# Mutating a nanobody against GTP cyclohydrolase

The target is GTP cyclohydrolase from Streptococcaceae, possibly a single domain of it: MAFEQTNGRYASFGVVTSLPGEVIDSFWYVIDHYLKGVIPLKSVIRFSIKNRRGKITLVFSQEGYKNVLAVDLSSRFDPFYPSTILVMDKQGKETITLPDEVTLL

The starting nanobody, numbered sequentially like the target: EVQLVESGGGLVQPGGSLRLSCAASGYTSGIDVMGWYRQAPGKGREFVAAINRGGNTLYADSVKGRFTISRDNSKNTVYLQMNSLRAEDTAVYYCAAQTEYDPLKAYWGQGTQVTVSS

All structures and changes in binding described here come from computation, not experiment.

## A96D

The nanobody's A96, in CDR3, packs against target F13. What does aspartate do there?

Prediction: The modelled interface deteriorates sharply, and no reliable pose emerges. Burying a charge against an aromatic ring is probably costly. The starting design remains the best design so far.

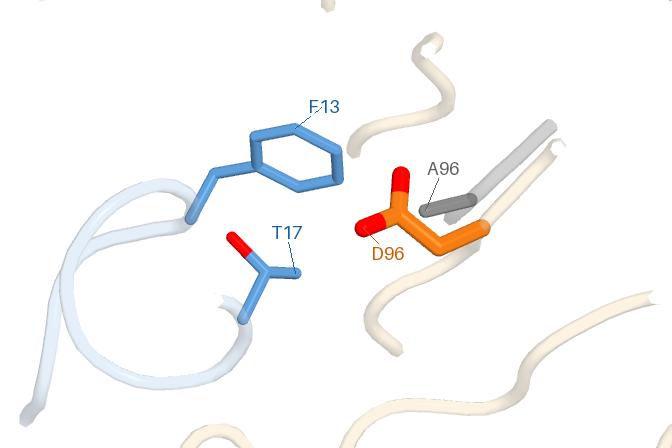
A96D near target F13 and T17, with the old side chain gray, the new one orange and target residues blue. Throughout, dashed lines are the polar contacts of just the one model drawn; some don't hold up in repeat predictions, and the text doesn't count them.

## V33I

V33, in CDR1, also rests on target F13. How does the larger isoleucine fare?

Prediction: The mutation is harmful, so valine stays. Isoleucine still meets F13, and the contacts leave the loss unexplained.

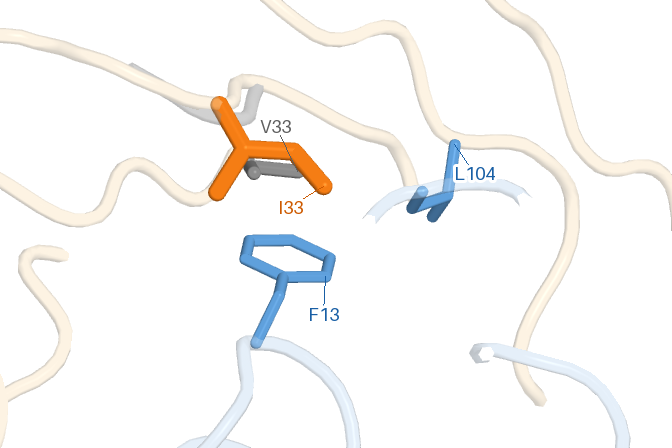
V33I beside target F13 and L104.

## P103S

P103, in CDR3, lies against target Y10. What happens with serine?

Prediction: The modelled interface improves, making this mutant the best design so far. Serine keeps the Y10 contact and hydrogen-bonds to the backbone of target A11. That bond likely outweighs the packing that binder L104 loses on A11.

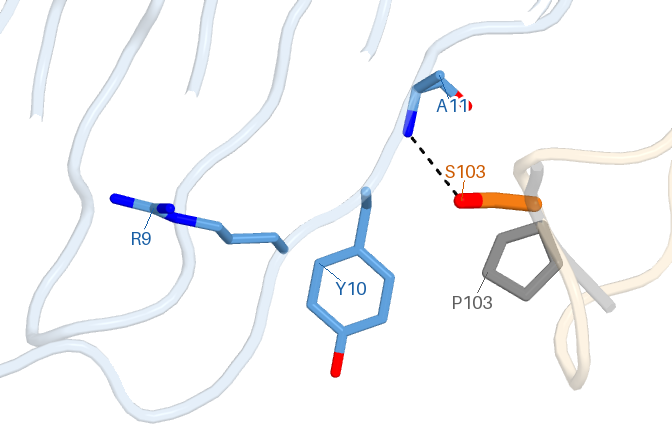
P103S with target R9, Y10 and A11.

## A106Y

A106, in CDR3, touches target V16. What follows from a tyrosine here?

Prediction: The mutation is very harmful and is dropped. The model cannot place the nanobody with confidence, perhaps because the ring has no room against the target helix.

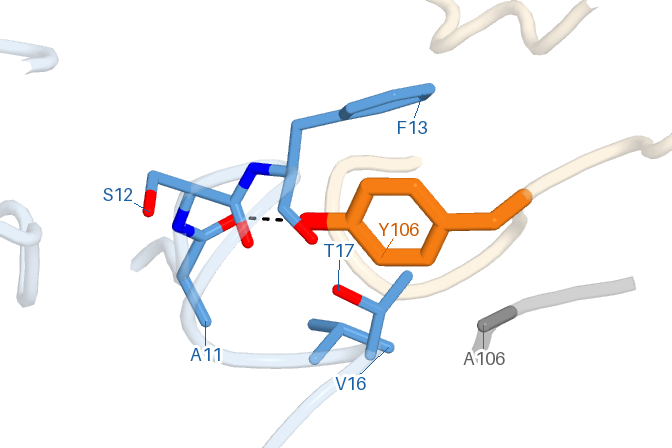
A106Y near target F13, V16 and T17.

## L58V

L58, in CDR2, packs against target D100, E101 and L104. How does valine compare?

Prediction: The modelled interface deteriorates badly, and leucine is kept. Valine touches target D100 and L104 but misses E101, while binder N52 gains packing on target L104. Shorter reach may be part of the cost.

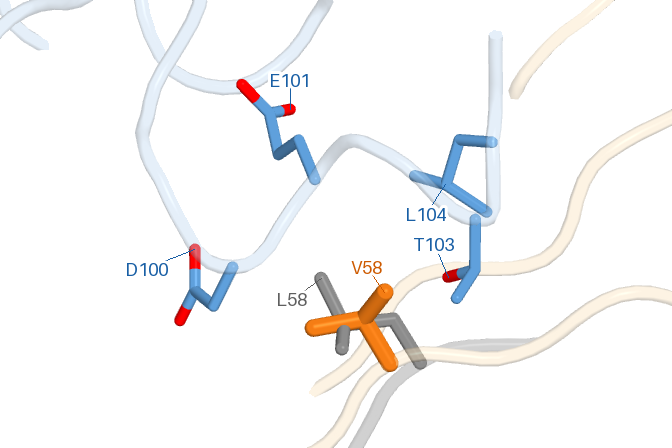
L58V facing target D100, E101 and L104.

## A50E

A50, in CDR2, contacts target F13. What does glutamate bring?

Prediction: This mutation is helpful and joins P103S in the best design so far. Glutamate packs on target F13, E101 and L104, although binder L58 loses its contact with E101. The wider packing apparently outweighs having a like charge near target E101.

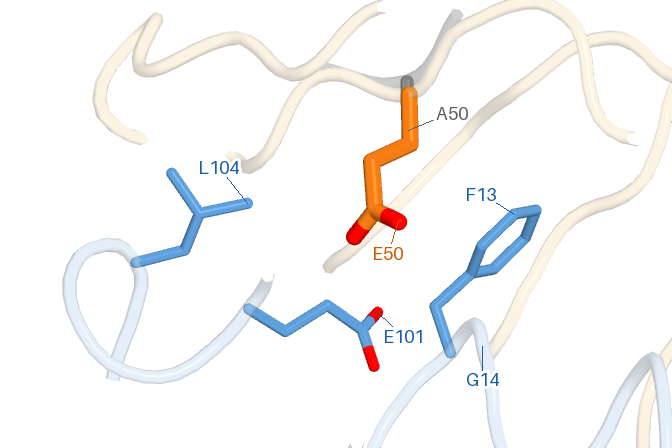
A50E among target F13, E101 and L104.

## S103P

Binder S103 touches target Y10 and bonds to the A11 backbone. What if proline returns, now alongside E50?

Prediction: The modelled interface deteriorates, so serine stays. Proline retains the Y10 packing but cannot donate a hydrogen bond, which supports a role for the bond to A11.

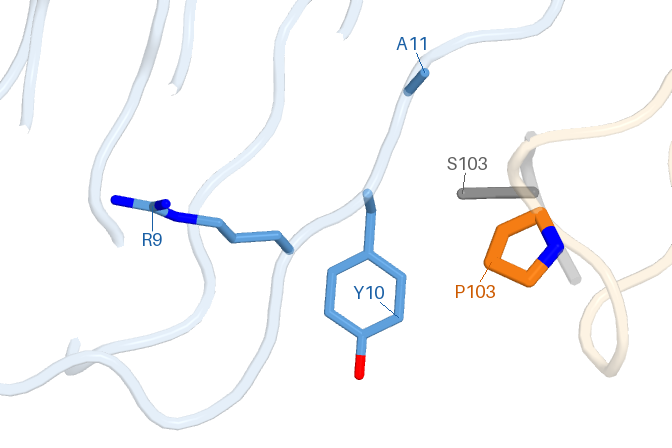
S103P with target R9, Y10 and A11.

## G35T + L104Y + A106G

G35, in CDR1, grazes target F13. In CDR3, L104 lightly brushes target A11, V16 and I24, and A106 packs on V16. How do these mutations fare together?

Prediction: The combination is very harmful, gives no dependable pose and is discarded. Threonine might crowd F13, or glycine might loosen CDR3, but no single mutation can be blamed.

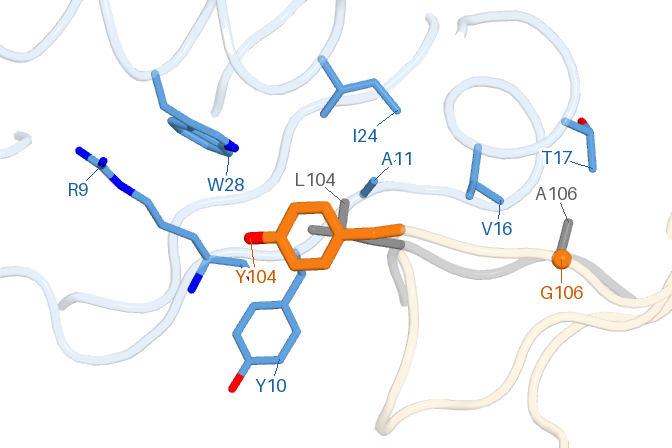
L104Y and A106G laid onto the earlier design's pose, near target Y10, V16, I24 and W28.

## L58R + S103R + L104F

Binder L58 now packs on target D100, S103 holds Y10 and the A11 backbone, and binder L104 makes only glancing contact. What do two arginines and a phenylalanine do?

Prediction: The modelled interface deteriorates, and none is kept. R58 forms salt bridges with target D100 and E101, and F104 packs on target R9, Y10 and A11. However, R103 keeps only the Y10 contact, and binder A106 leaves target V16. These losses may outweigh the gains.

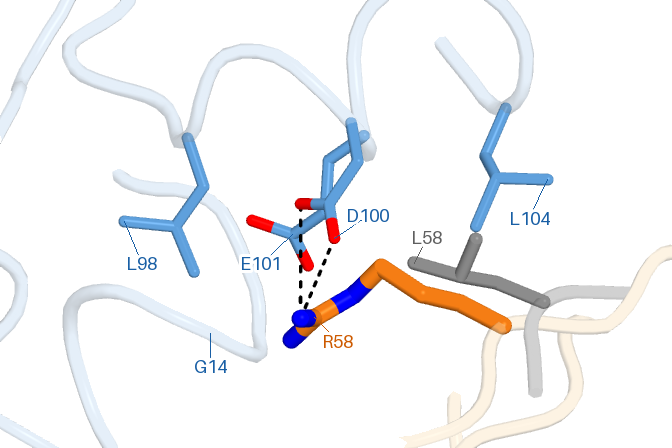
L58R facing target D100, E101 and L104.

## E50D + N56K + A106V

Binder E50 packs on target F13, E101 and L104. N56, in CDR2, skims target L104, and A106 meets V16. What comes of changing all three?

Prediction: The set is very harmful and is rejected. With no trustworthy pose, the cause is unclear, though lost reach at 50 or added bulk at 106 could contribute.

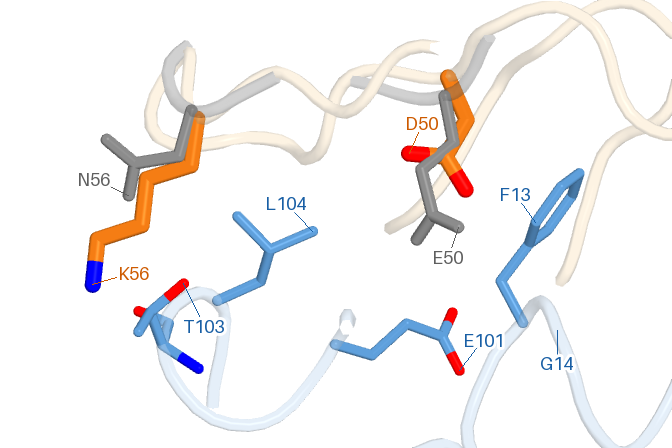
E50D and N56K laid onto the earlier design's pose, near target F13, E101 and L104.

## S103M

Binder S103 contacts target Y10 and the A11 backbone. How does methionine serve here?

Prediction: The modelled interface deteriorates severely, and serine remains. Methionine packs on Y10 without bonding to A11. Proline lacks that bond too and costs less, so the missing bond is probably only part of the reason.

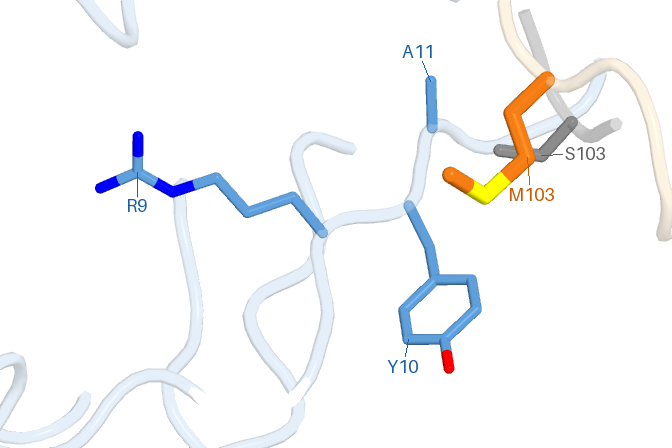
S103M with target R9, Y10 and A11.

## Q98M

Q98, in CDR3, hydrogen-bonds to the backbone of target A11, S12 and F13 and packs on F13 and V16. What does the similarly sized methionine do?

Prediction: It is very harmful, so glutamine stays. Methionine packs on S12, F13 and V16, but the hydrogen bonds vanish. Binder S103 also loses its bond to A11, and A106 its contact with V16, suggesting that glutamine's amide anchors the whole loop.

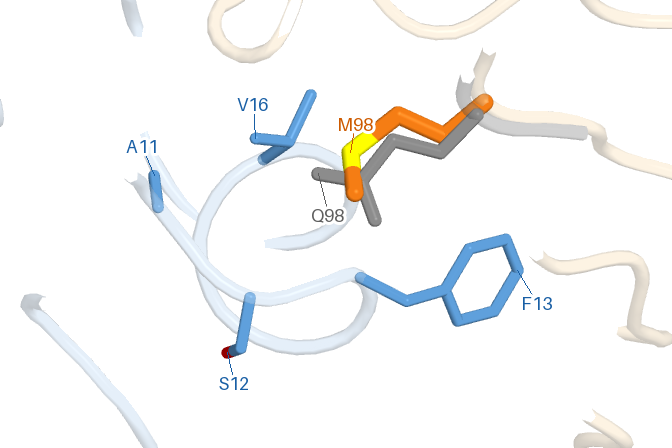
Q98M against target A11, S12, F13 and V16.

## M34V + G35L + E50W

M34 and G35, in CDR1, have only slight contact with target F13, while E50 packs on target F13, E101 and L104. How does this hydrophobic set fare?

Prediction: The modelled interface deteriorates drastically, with no credible pose, and the mutant is dropped. Leucine and tryptophan may overfill the space around F13, though their effects cannot be separated.

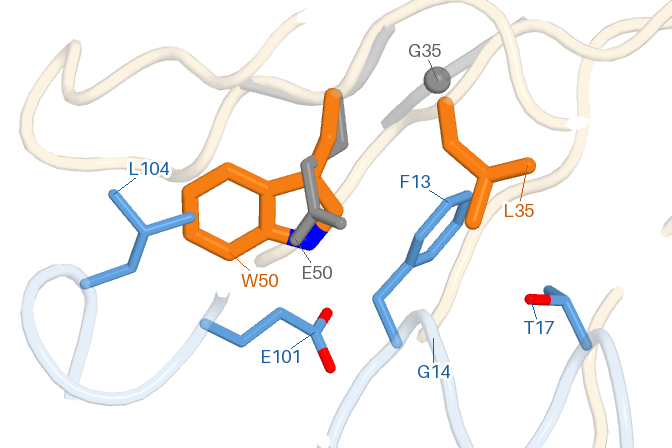
E50W and G35L laid onto the earlier design's pose, around target F13, T17, E101 and L104.

## E50D

Binder E50 spans target F13, E101 and L104. What does aspartate do on its own?

Prediction: The mutation is harmful, and glutamate is retained. Aspartate packs only on F13 yet still sits near the like charge of target E101, and binder N52 loses its bond to target L104. Glutamate's advantage thus seems to lie in its length.

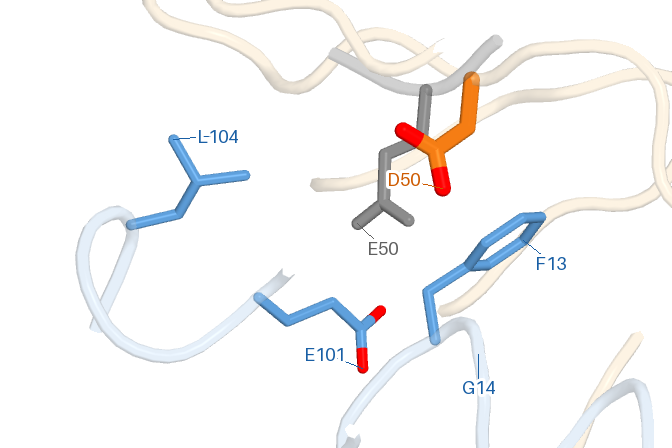
E50D among target F13, E101 and L104.

## N52S

N52, in CDR2, hydrogen-bonds to the backbone of target L104. What changes with serine?

Prediction: The modelled interface deteriorates, so asparagine stays. Serine makes no lasting contact with the target, probably because it is too short to reach that backbone.

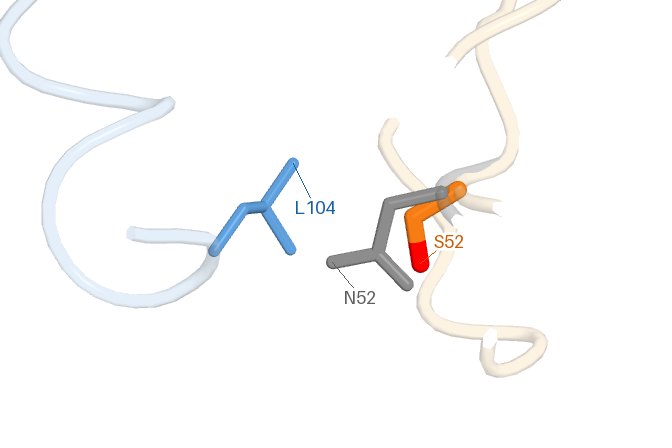
N52S beside target L104.

## M34Y + Y101E + L104Y

Binder M34 grazes target F13, Y101 in CDR3 has no stable target contact, and binder L104 brushes A11, V16 and I24. What do these mutations do together?

Prediction: The modelled interface improves, and all three enter the best design so far. Y104 packs on target R9, Y10, A11 and I24 and hydrogen-bonds to W28 and the R9 backbone. Binder L58 regains target E101, while binder Y34 and E101 add no contacts.

Y104 is the likeliest contributor, but this mutant does not isolate it. Its success here also casts suspicion on G35T or A106G in the earlier combination.

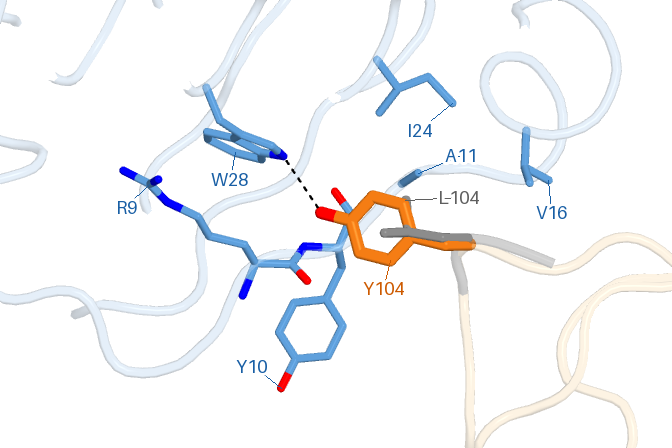
L104Y with target R9, Y10, A11, I24 and W28.

## Y104I

Binder Y104 packs on target R9, Y10, A11 and I24, bonding to R9 and W28. How does isoleucine compare?

Prediction: The mutation is harmful, and tyrosine stays. Isoleucine merely grazes target V16, and binder L58 again loses target E101. This patch seems to reward an aromatic side chain that can also hydrogen-bond.

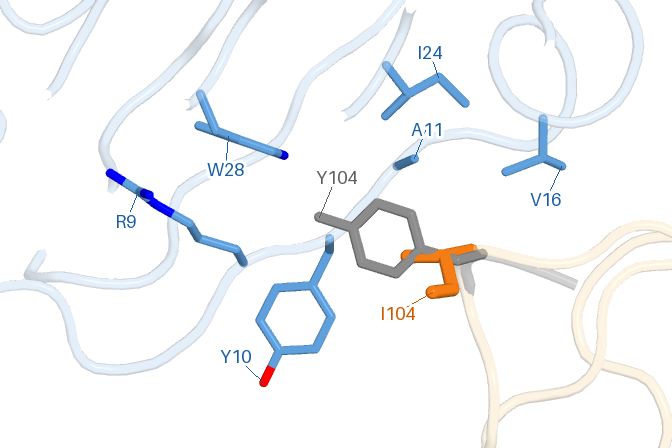
Y104I near target R9, V16, I24 and W28.

## L58I + Y104D + A106K

Binder L58 packs on target D100 and E101, Y104 reaches from R9 to W28, and A106 touches V16. What follows from replacing them all?

Prediction: The modelled interface deteriorates greatly, leaving no convincing pose, and the mutant is discarded. Losing the ring and placing charges by hydrophobic residues could both matter, as could the altered shape at 58.

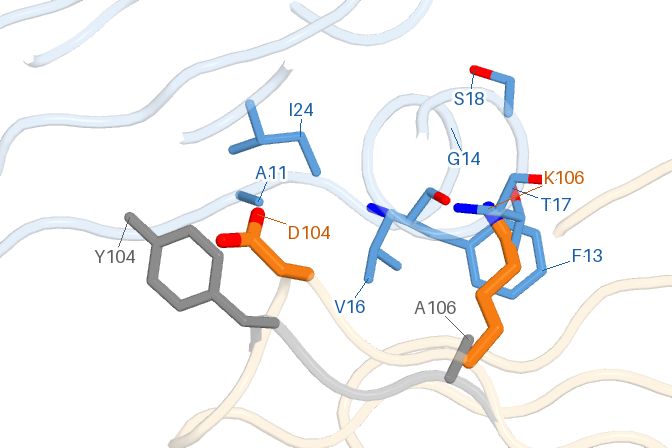
Y104D and A106K laid onto the earlier design's pose, near target A11, V16, T17 and I24.

## N56D

Binder N56 only skims target L104. What does a negative charge do here?

Prediction: The mutation is harmless but offers no clear gain, so asparagine stays. Aspartate makes the same faint contact, as might be expected at the rim of an interface.

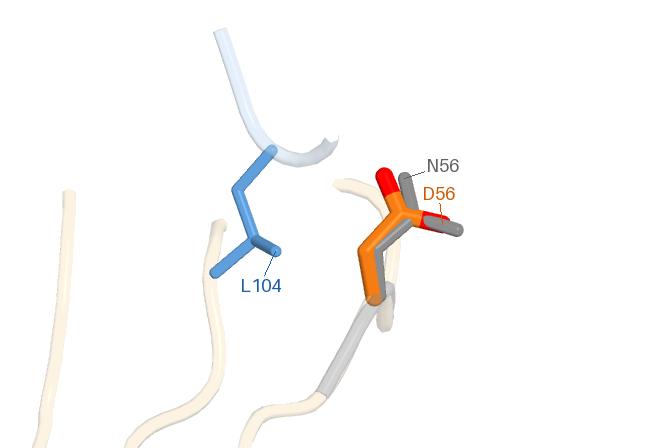
N56D beside target L104.

## What the target wants from a binder

The best design overall carries M34Y + A50E + Y101E + P103S + L104Y. It is predicted to bind far better than the start, with a confidently modelled interface.

Its sequence: EVQLVESGGGLVQPGGSLRLSCAASGYTSGIDVYGWYRQAPGKGREFVAEINRGGNTLYADSVKGRFTISRDNSKNTVYLQMNSLRAEDTAVYYCAAQTEEDSYKAYWGQGTQVTVSS

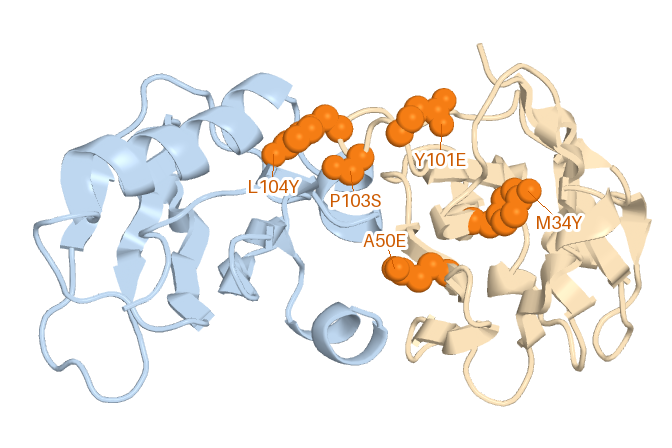
The final complex, with the target pale blue, the binder pale orange and side chains that differ from the start as orange spheres.

The predictions favor a close fit around target F13 and the neighboring V16 and T17, with compact binder residues at V33, A96 and A106. Framework Y37 and W108 also pack on T17, with Y37 bonding to it, though neither was varied.

They favor hydrogen bonds to the target backbone: binder Q98 to A11 and F13, S103 to A11, and N52 to target L104. At binder position 104, tyrosine offers both packing and bonds to target R9 and W28. Near target D100, E101 and L104, the preference is for side chains with reach, namely binder E50 and L58.

They disfavor charge at 96, a large ring at 106, shorter residues at 50, 52 and 58, and replacing the hydrogen-bonding residues with nonpolar ones. Every mutant that enlarges G35 also fares badly, although each carries other mutations too.